Interviewer: A phenylalanine sits on a strand of this site, with a leucine beside it and lysines nearby. The target is a Rieske domain-containing protein from Sphingomonadales: MSDWVAAAPLDQLQRKKKLVVQVNGEDVLVCLFEGEVYAMADLCVHKHKRLSKGLIFQGKMICPGHQWAFDLKTGWEQQWSRCQPVYDTRVVDGTVEIFPVPRIIDSNPEGCAVQVG

The starting design is a 94-residue minibinder: DNNNNPDGLLSPREISRAIRYIILGLEIEPGDFRQIIRQLQRILRRYQRTRNLRELIRALEQVVRRLRAKGAQDAVDWTEESIIDVREVLAAQQ

Backbone model:
């Protein structure tokens, strides 16, 4: 049974915009965009470049390699119908917490390739 | 795999896109990066004419130094990742 994991102080995330934290032995990118906290696996599912070294633009995390663009809410990459694992986040008493089991977001009706399989 | 490049090596078009990616990031960053953006635009045009990878790497390394001097760590990261990728292409030609 999984429980929420303390990942970082919110004020640190507000200053740095992107952080990499360990969640159950995995590197998880935590980022702030337009006032909202998002979390996804840091190693890109395409070529394992670090998303934390990339660019956030228009609600997408854009990998620095071949520039796959993952929706911050769902992890969906439209070109190939592939999903980057995303994590639920919350803020409790100034601490960003992450639910350590990644998920496929239901709000993406075309789904991710991982979700189908 | 249709969506995977088995070697992971950037094509010349993908190298051009990597330079444009840095420019995009600087256009949306807070601060004044107009001179560095113009430098990158010149670097892009030169690369497109010459396809000279060693020259491109040297030019991007100068951009990294300028970005560091301005404290633009995210842009340093974008540019260094491109340098790594270009170095891999150069090494594969050896």
């Amino acid at each position: 049974m999984s429980d929420w994991v303390a990942a970082a102080p919110l004020d640190q995330l507000q200053r740095k915009k992107k952080l990499v934290v360990q969640v159950n032995g995995e590197d998880v990118l935590v980022c702030l965009f337009e006032g909202e906290v998002y979390a996804m696996a840091d190693l890109c599912v395409h070529k394992h470049k670090r998303l934390s070294k990339g660019l956030i633009f228009q609600g997408k995390m854009i990998c620095p390699g071949h520039q796959w663009a993952f929706d911050l809410k769902t992890g969906w990459e439209q070109q190939w119908s592939r999903c980057q694992p995303v994590y639920d986040t919350r803020v409790v008493d100034g601490t960003v917490e992450i639910f350590p089991v990644p998920r496929i977001i239901d709000s993406n009706p075309e789904g991710c390739a991982v979700q189908v399989g | 795999d249709n969506n995977n490049n088995p070697d992971g090596l950037l094509s010349p078009r993908e190298i051009s896109r990597a330079i444009r990616y840095i420019i995009l990031g600087l256009e949306i960053e807070p601060g004044d990066f107009r001179q560095i953006i113009r430098q990158l635009q010149r670097i892009l045009r030169r690369y497109q004419r010459t396809r000279n990878l060693r020259e491109l790497i040297r030019a991007l390394e100068q951009v990294v130094r300028r970005l560091r001097a301005k404290g633009a760590q995210d842009a340093v990261d974008w540019t260094e990742e491109s340098i790594i990728d270009v170095r891999e292409v150069l090494a594969a030609q050896q």

Designer: None of these binders has been made or tested, so all structures and outcomes are predictions.

Interviewer: Each mutant is built on, and compared with, the best design so far. What do Leu10Val and Tyr21Lys do?

Designer: Predicted affinity falls steeply. In the starting binder, loop residue Leu10 rests on target His66, while Tyr21 in helix 1 covers target Leu55, Ile62, Pro64 and their neighbors. A charge may suit that largely nonpolar patch poorly, but the mutant cannot be placed reliably.

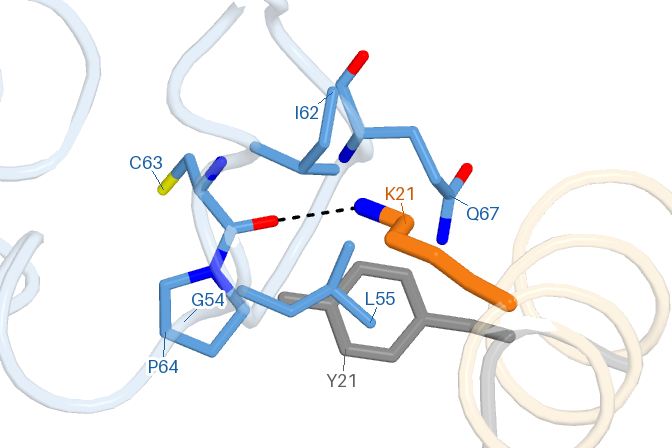
Tyr21Lys, with the old side chain gray, the new one orange, and target residues including Leu55, Ile62 and Pro64 blue. Each close-up shows one of several predicted models, with close polar atoms joined by dashes; the text counts only contacts that most of the models share.

Interviewer: And Gly8Thr with Asp77Gln?

Designer: That comes out far behind in the prediction. Loop position 8 only grazes the target either way. In helix 4, Gln77 gives up aspartate's salt bridge to target Lys53, and binder Glu81 loses packing too, which may explain the drop.

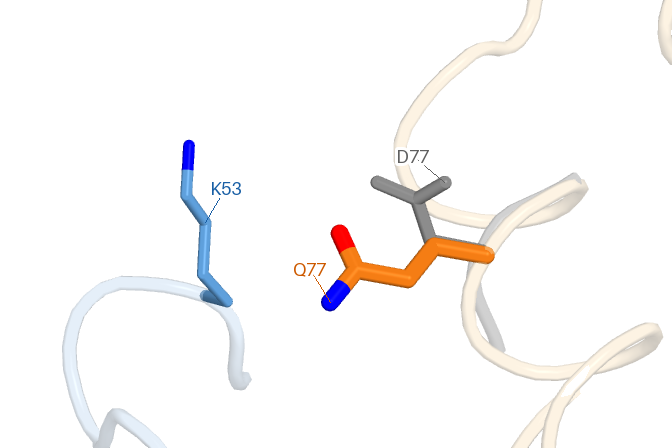
Asp77Gln beside target Lys53, with the old binder overlaid on the new pose.

Interviewer: What about Asn4Thr and Glu14Asp?

Designer: Predicted affinity is lower. Neither position makes much contact before or after, so the cause is unclear, though binder Tyr21 loses its hold on target Leu55.

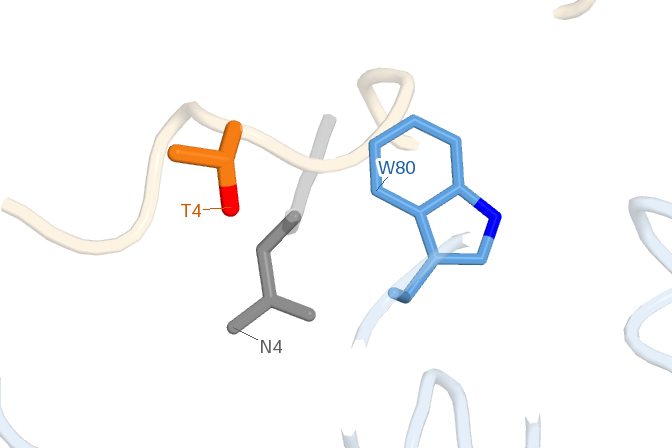
Asn4Thr near target Trp80, with the old binder overlaid on the new pose.

Interviewer: Pro6Trp with Tyr21Leu?

Designer: The pair is computed to be unfavorable. Trp6 adds loop packing against target His46 and Trp68. Leu21, however, covers less surface than tyrosine and has no hydroxyl to bond with the target backbone, which may outweigh that gain.

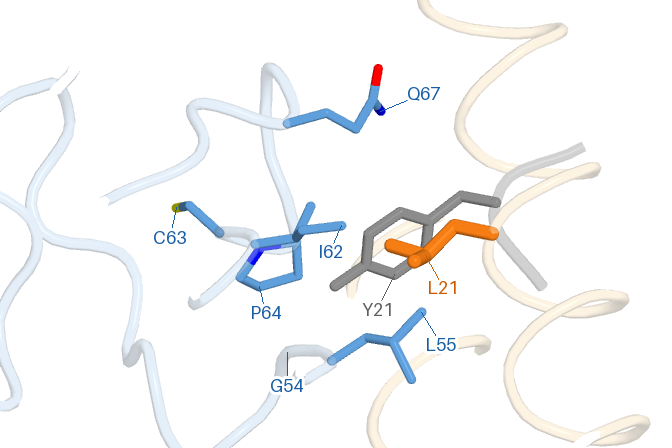
Tyr21Leu among target Leu55, Ile62, Pro64 and Gln67.

Interviewer: How about Gly25Thr and Ala75Phe?

Designer: Predicted affinity rises sharply, and both changes carry forward. The original small residues hardly reach the target. Now Thr25 in helix 1 meets target Leu55 and Phe57, and Phe75 in helix 4 also meets Leu55. Burying these nonpolar side chains probably helps, though neither change can be credited alone. Binder Glu14 also gains hydrogen bonds to target His66 and Gln67, while binder Tyr21 trades target Leu55 for Phe57.

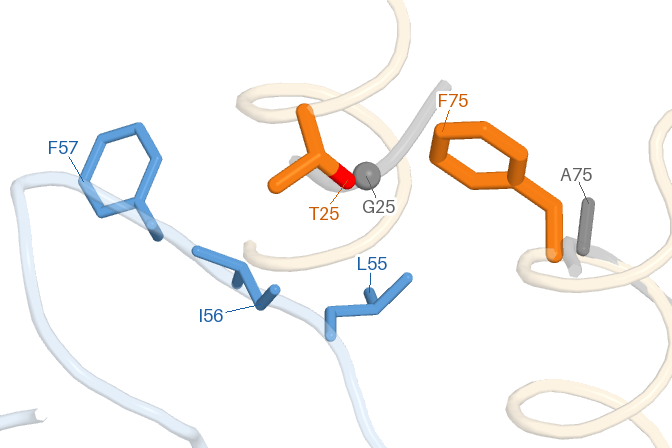
Gly25Thr and Ala75Phe beside target Leu55, Ile56 and Phe57.

Interviewer: What happens with Asn2Phe, Asp77Gly and Asp85Lys?

Designer: They are predicted to be very harmful. Phe2 adds loop contacts with target His46 and Arg82, but helix 4 loses its salt bridges to target Lys53 and Lys49. Binder Lys85 also puts a positive charge near Lys49, probably repelling it.

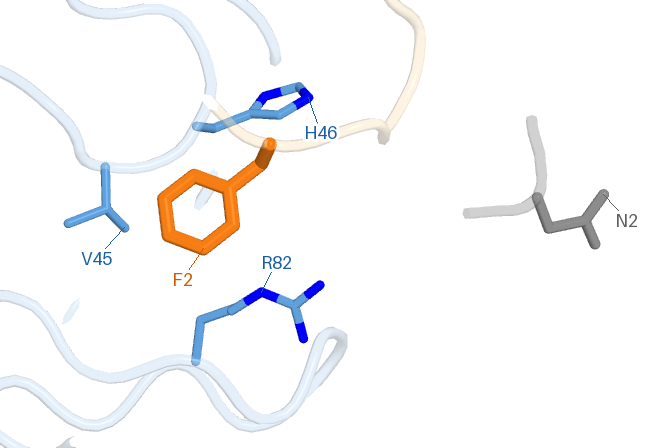
Asn2Phe near target Val45, His46 and Arg82, with the old binder overlaid on the new pose.

Interviewer: And Thr25Phe, Ile28Val and Asp85Tyr?

Designer: Predicted affinity is much lower. Phe25 extends to target Ile62, but the shorter Val28 no longer reaches target Phe57. Tyr85 lies against target Lys49 without balancing its charge, and binder Glu81 loses its bridge there too. Any of these could contribute.

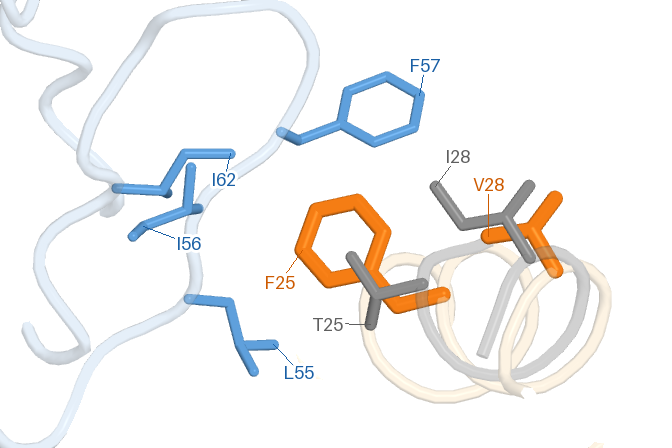
Thr25Phe and Ile28Val with target Leu55, Phe57 and Ile62.

Interviewer: What of Glu14Tyr, Tyr21His and Asp85Trp?

Designer: This mutant lands well behind in the prediction. Tyr14 lets go of target His66, His21 bonds to target Gln67 but leaves Phe57, and Trp85 swaps a salt bridge for packing on the target's loop. Binder Thr25 also leaves Phe57, so uncovering that ring may be part of the cost.

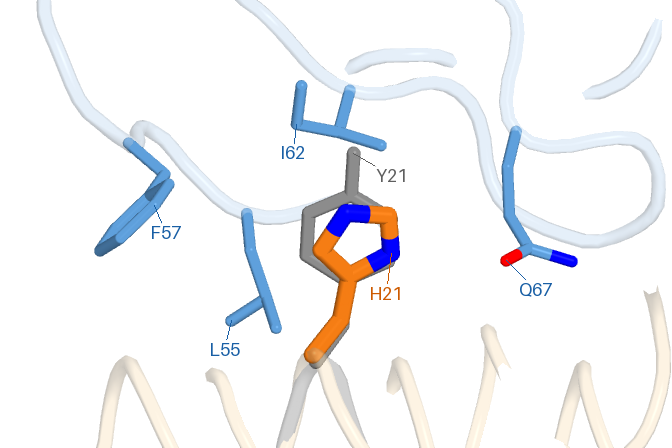
Tyr21His with target Leu55, Phe57, Ile62 and Gln67.

Interviewer: Asp74Ala, Phe75Pro and Trp78Phe?

Designer: Together they are computed to be strongly unfavorable, with no dependable binding arrangement. Ala74 cannot keep aspartate's salt bridge to target Lys18, and Phe78 shrinks a ring that spans target Leu55, Ile62 and Pro64. Proline removes the ring at 75 and may distort helix 4.

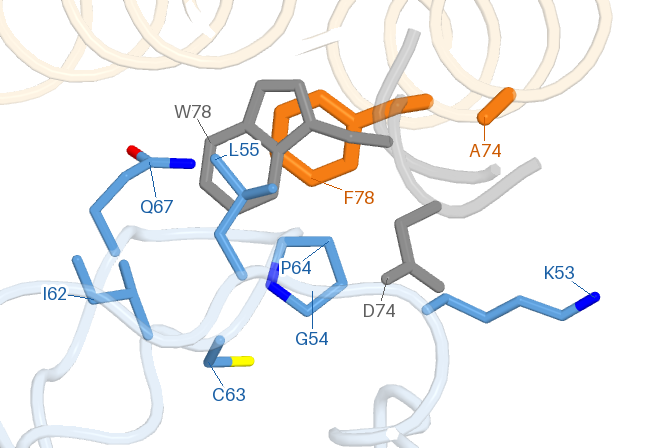
Trp78Phe and Asp74Ala, with target residues including Leu55, Ile62 and Pro64.

Interviewer: How do Asp77Glu and Trp78Tyr fare?

Designer: Predicted affinity falls. Glu77 keeps the charge yet loses the salt bridge to target Lys53, suggesting that length matters too. Tyr78 lacks tryptophan's contacts with target Ile62, Cys63 and Gln67.

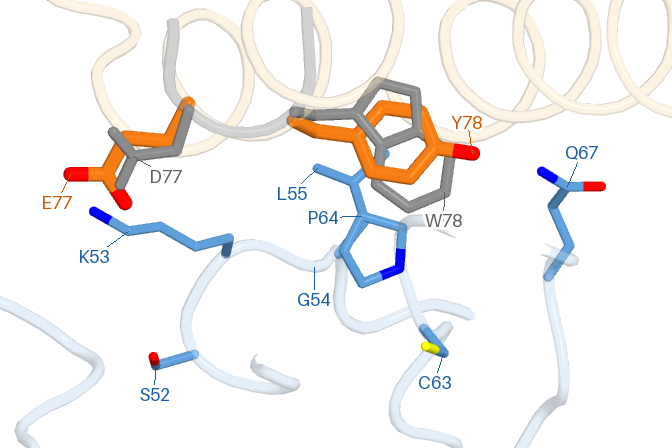
Trp78Tyr and Asp77Glu near target Lys53, Leu55 and Pro64.

Interviewer: And Asp7Lys, Asp77Lys and Asp85Tyr?

Designer: Predicted affinity is far lower, and the binder's placement is uncertain. Asp7 only brushes target Lys47 beforehand, while Asp77 and Asp85 pair with target Lys53 and Lys49. Removing acids and adding lysines plausibly turns attraction into repulsion.

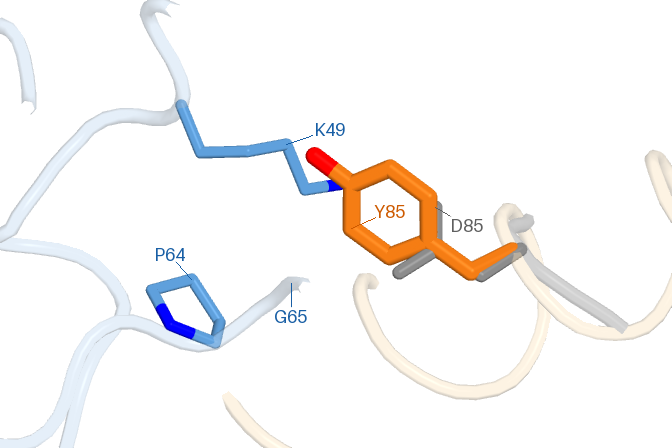
Asp85Tyr near target Lys49, Pro64 and Gly65, with the mutant overlaid on the earlier design's pose.

Interviewer: What about Leu10Arg, Ile22Ala and Asp85Glu?

Designer: They are predicted to be roughly neutral and are not kept. Arg10 trades packing on target His66 for hydrogen bonds to the target backbone at Pro64 and Gly65. Position 22 stays marginal, and Glu85 preserves the bridge to target Lys49.

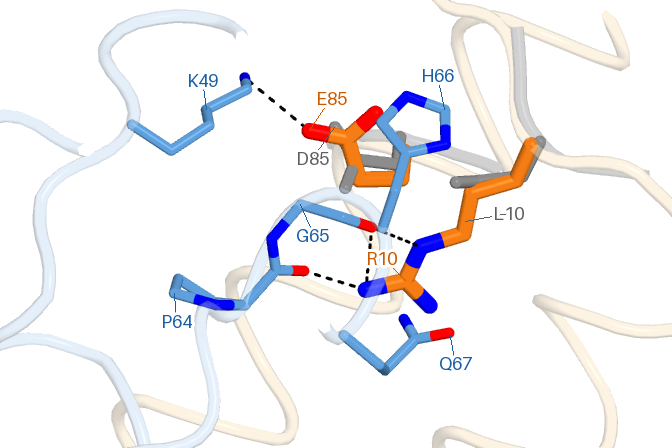
Leu10Arg and Asp85Glu with target Lys49, Pro64, Gly65 and His66.

Interviewer: Tyr21Trp with Asp74Asn?

Designer: That comes out behind in the prediction. Trp21 touches the same residues as tyrosine. Neutral Asn74 reduces the salt bridge with target Lys18 to a hydrogen bond, and binder Asp77 loses its bridge, so weaker charge pairing is a possible cause.

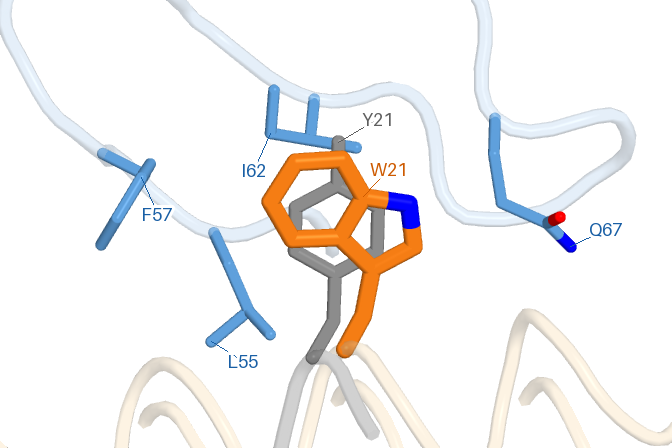
Tyr21Trp against target Phe57, Ile62 and Gln67.

Interviewer: What do Tyr21Phe, Ile28Val and Asp85His give?

Designer: A large fall in predicted affinity. Phe21 and Val28 both lose target Phe57. His85 bonds to the backbone of target Pro64, but neither it nor binder Glu81 forms a salt bridge with target Lys49. Both packing and charge pairing seem to suffer.

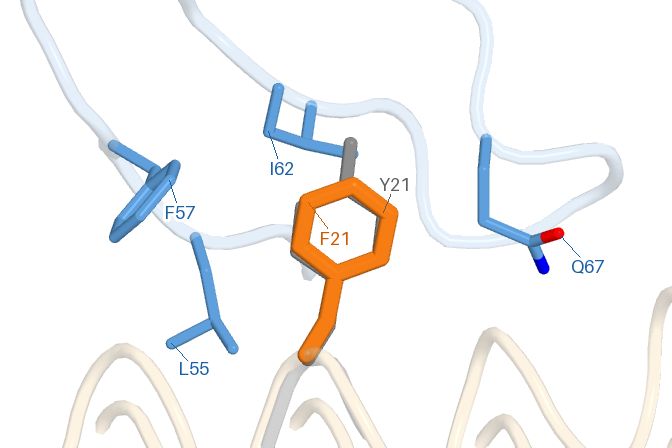
Tyr21Phe with target Leu55, Phe57, Ile62 and Gln67.

Interviewer: And Phe75Trp, Trp78Phe and Asp85Ser?

Designer: These are predicted to be helpful, and the mutant becomes the best design so far. Trp75 puts a larger ring on target Leu55. Phe78 retains packing on target Gly54, Leu55, Ile62 and Pro64, and its backbone now bonds to that of target Lys53. Ser85 gives up its bridge to target Lys49, but binder Glu81 keeps its own. The rings may simply fit better together, although no change is isolated.

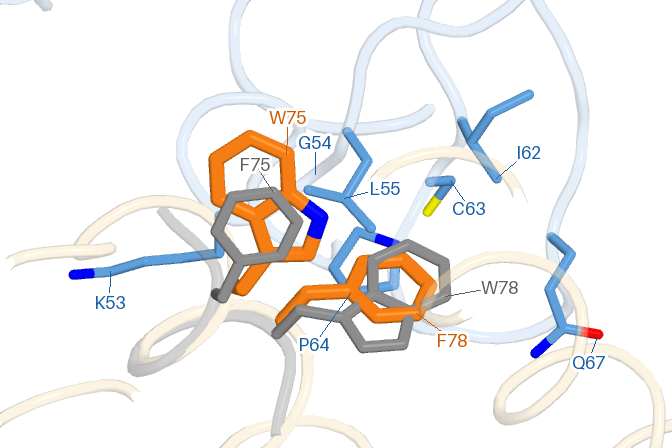
Trp78Phe and Phe75Trp with target Lys53, Leu55, Ile62 and Pro64.

Interviewer: How about Glu14Ile and Asp77Gln?

Designer: Predicted affinity is lower. Ile14 still rests on target His66 and Gln77 on target Lys53, and binder Glu81 even gains a salt bridge, so the contacts don't explain it. Losing negative charge near a lysine-rich surface might.

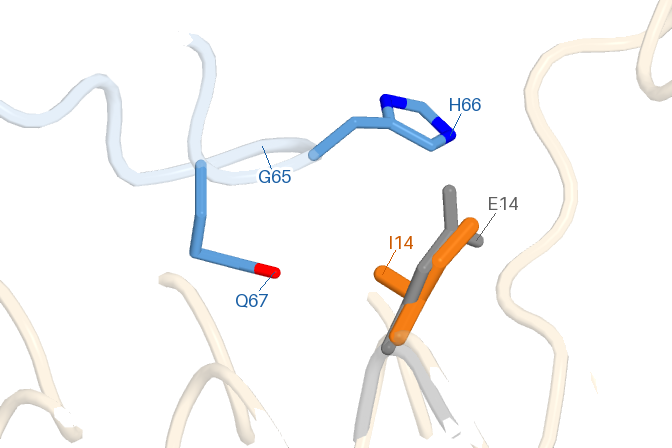
Glu14Ile beside target Gly65, His66 and Gln67.

Interviewer: Pro6Glu, Glu14Gln and Asp74Phe?

Designer: That set is computed to be highly unfavorable. Glu6 gains a hydrogen bond to target His46, but Gln14 scarcely reaches target His66. Phe74 lies against target Lys17 and Lys18 with no charge to offer, and the lost salt bridge probably contributes.

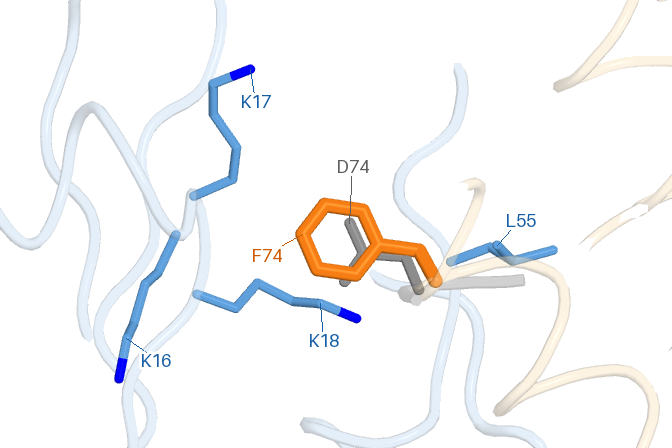
Asp74Phe near target Lys16, Lys17, Lys18 and Leu55.

Interviewer: Which design is best overall?

Designer: The one carrying Gly25Thr, Ala75Trp, Trp78Phe and Asp85Ser, with a confidently modelled interface and far higher predicted affinity than the start: DNNNNPDGLLSPREISRAIRYIILTLEIEPGDFRQIIRQLQRILRRYQRTRNLRELIRALEQVVRRLRAKGAQDWVDFTEESIISVREVLAAQQ

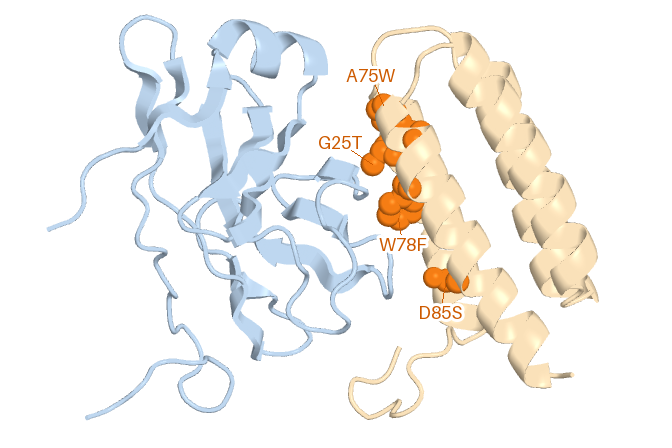
The final complex, with the target pale blue, the binder pale orange, and side chains that differ from the start as orange spheres.

Interviewer: So what does this target want from a binder?

Designer: The predictions favor covering target Leu55, Phe57 and Ile62 from two helices. Helix 1 supplies Tyr21, Leu24, a modest threonine at 25, and Ile28, which reaches where valine does not. Helix 4 supplies aromatic rings, best as Trp75 with Phe78. Around that core, the predictions favor acids: binder Asp74, Asp77 and Glu81 facing target Lys18, Lys53 and Lys49, respectively, and binder Glu14 by target His66. Position 85 can do without its acid, at least where Glu81 still pairs with Lys49.

They argue against lysines facing the target's lysines, proline at 75, and replacing Tyr21, Glu14, Asp74 or Asp77. Since every mutant combines changes, each of these preferences is an inference.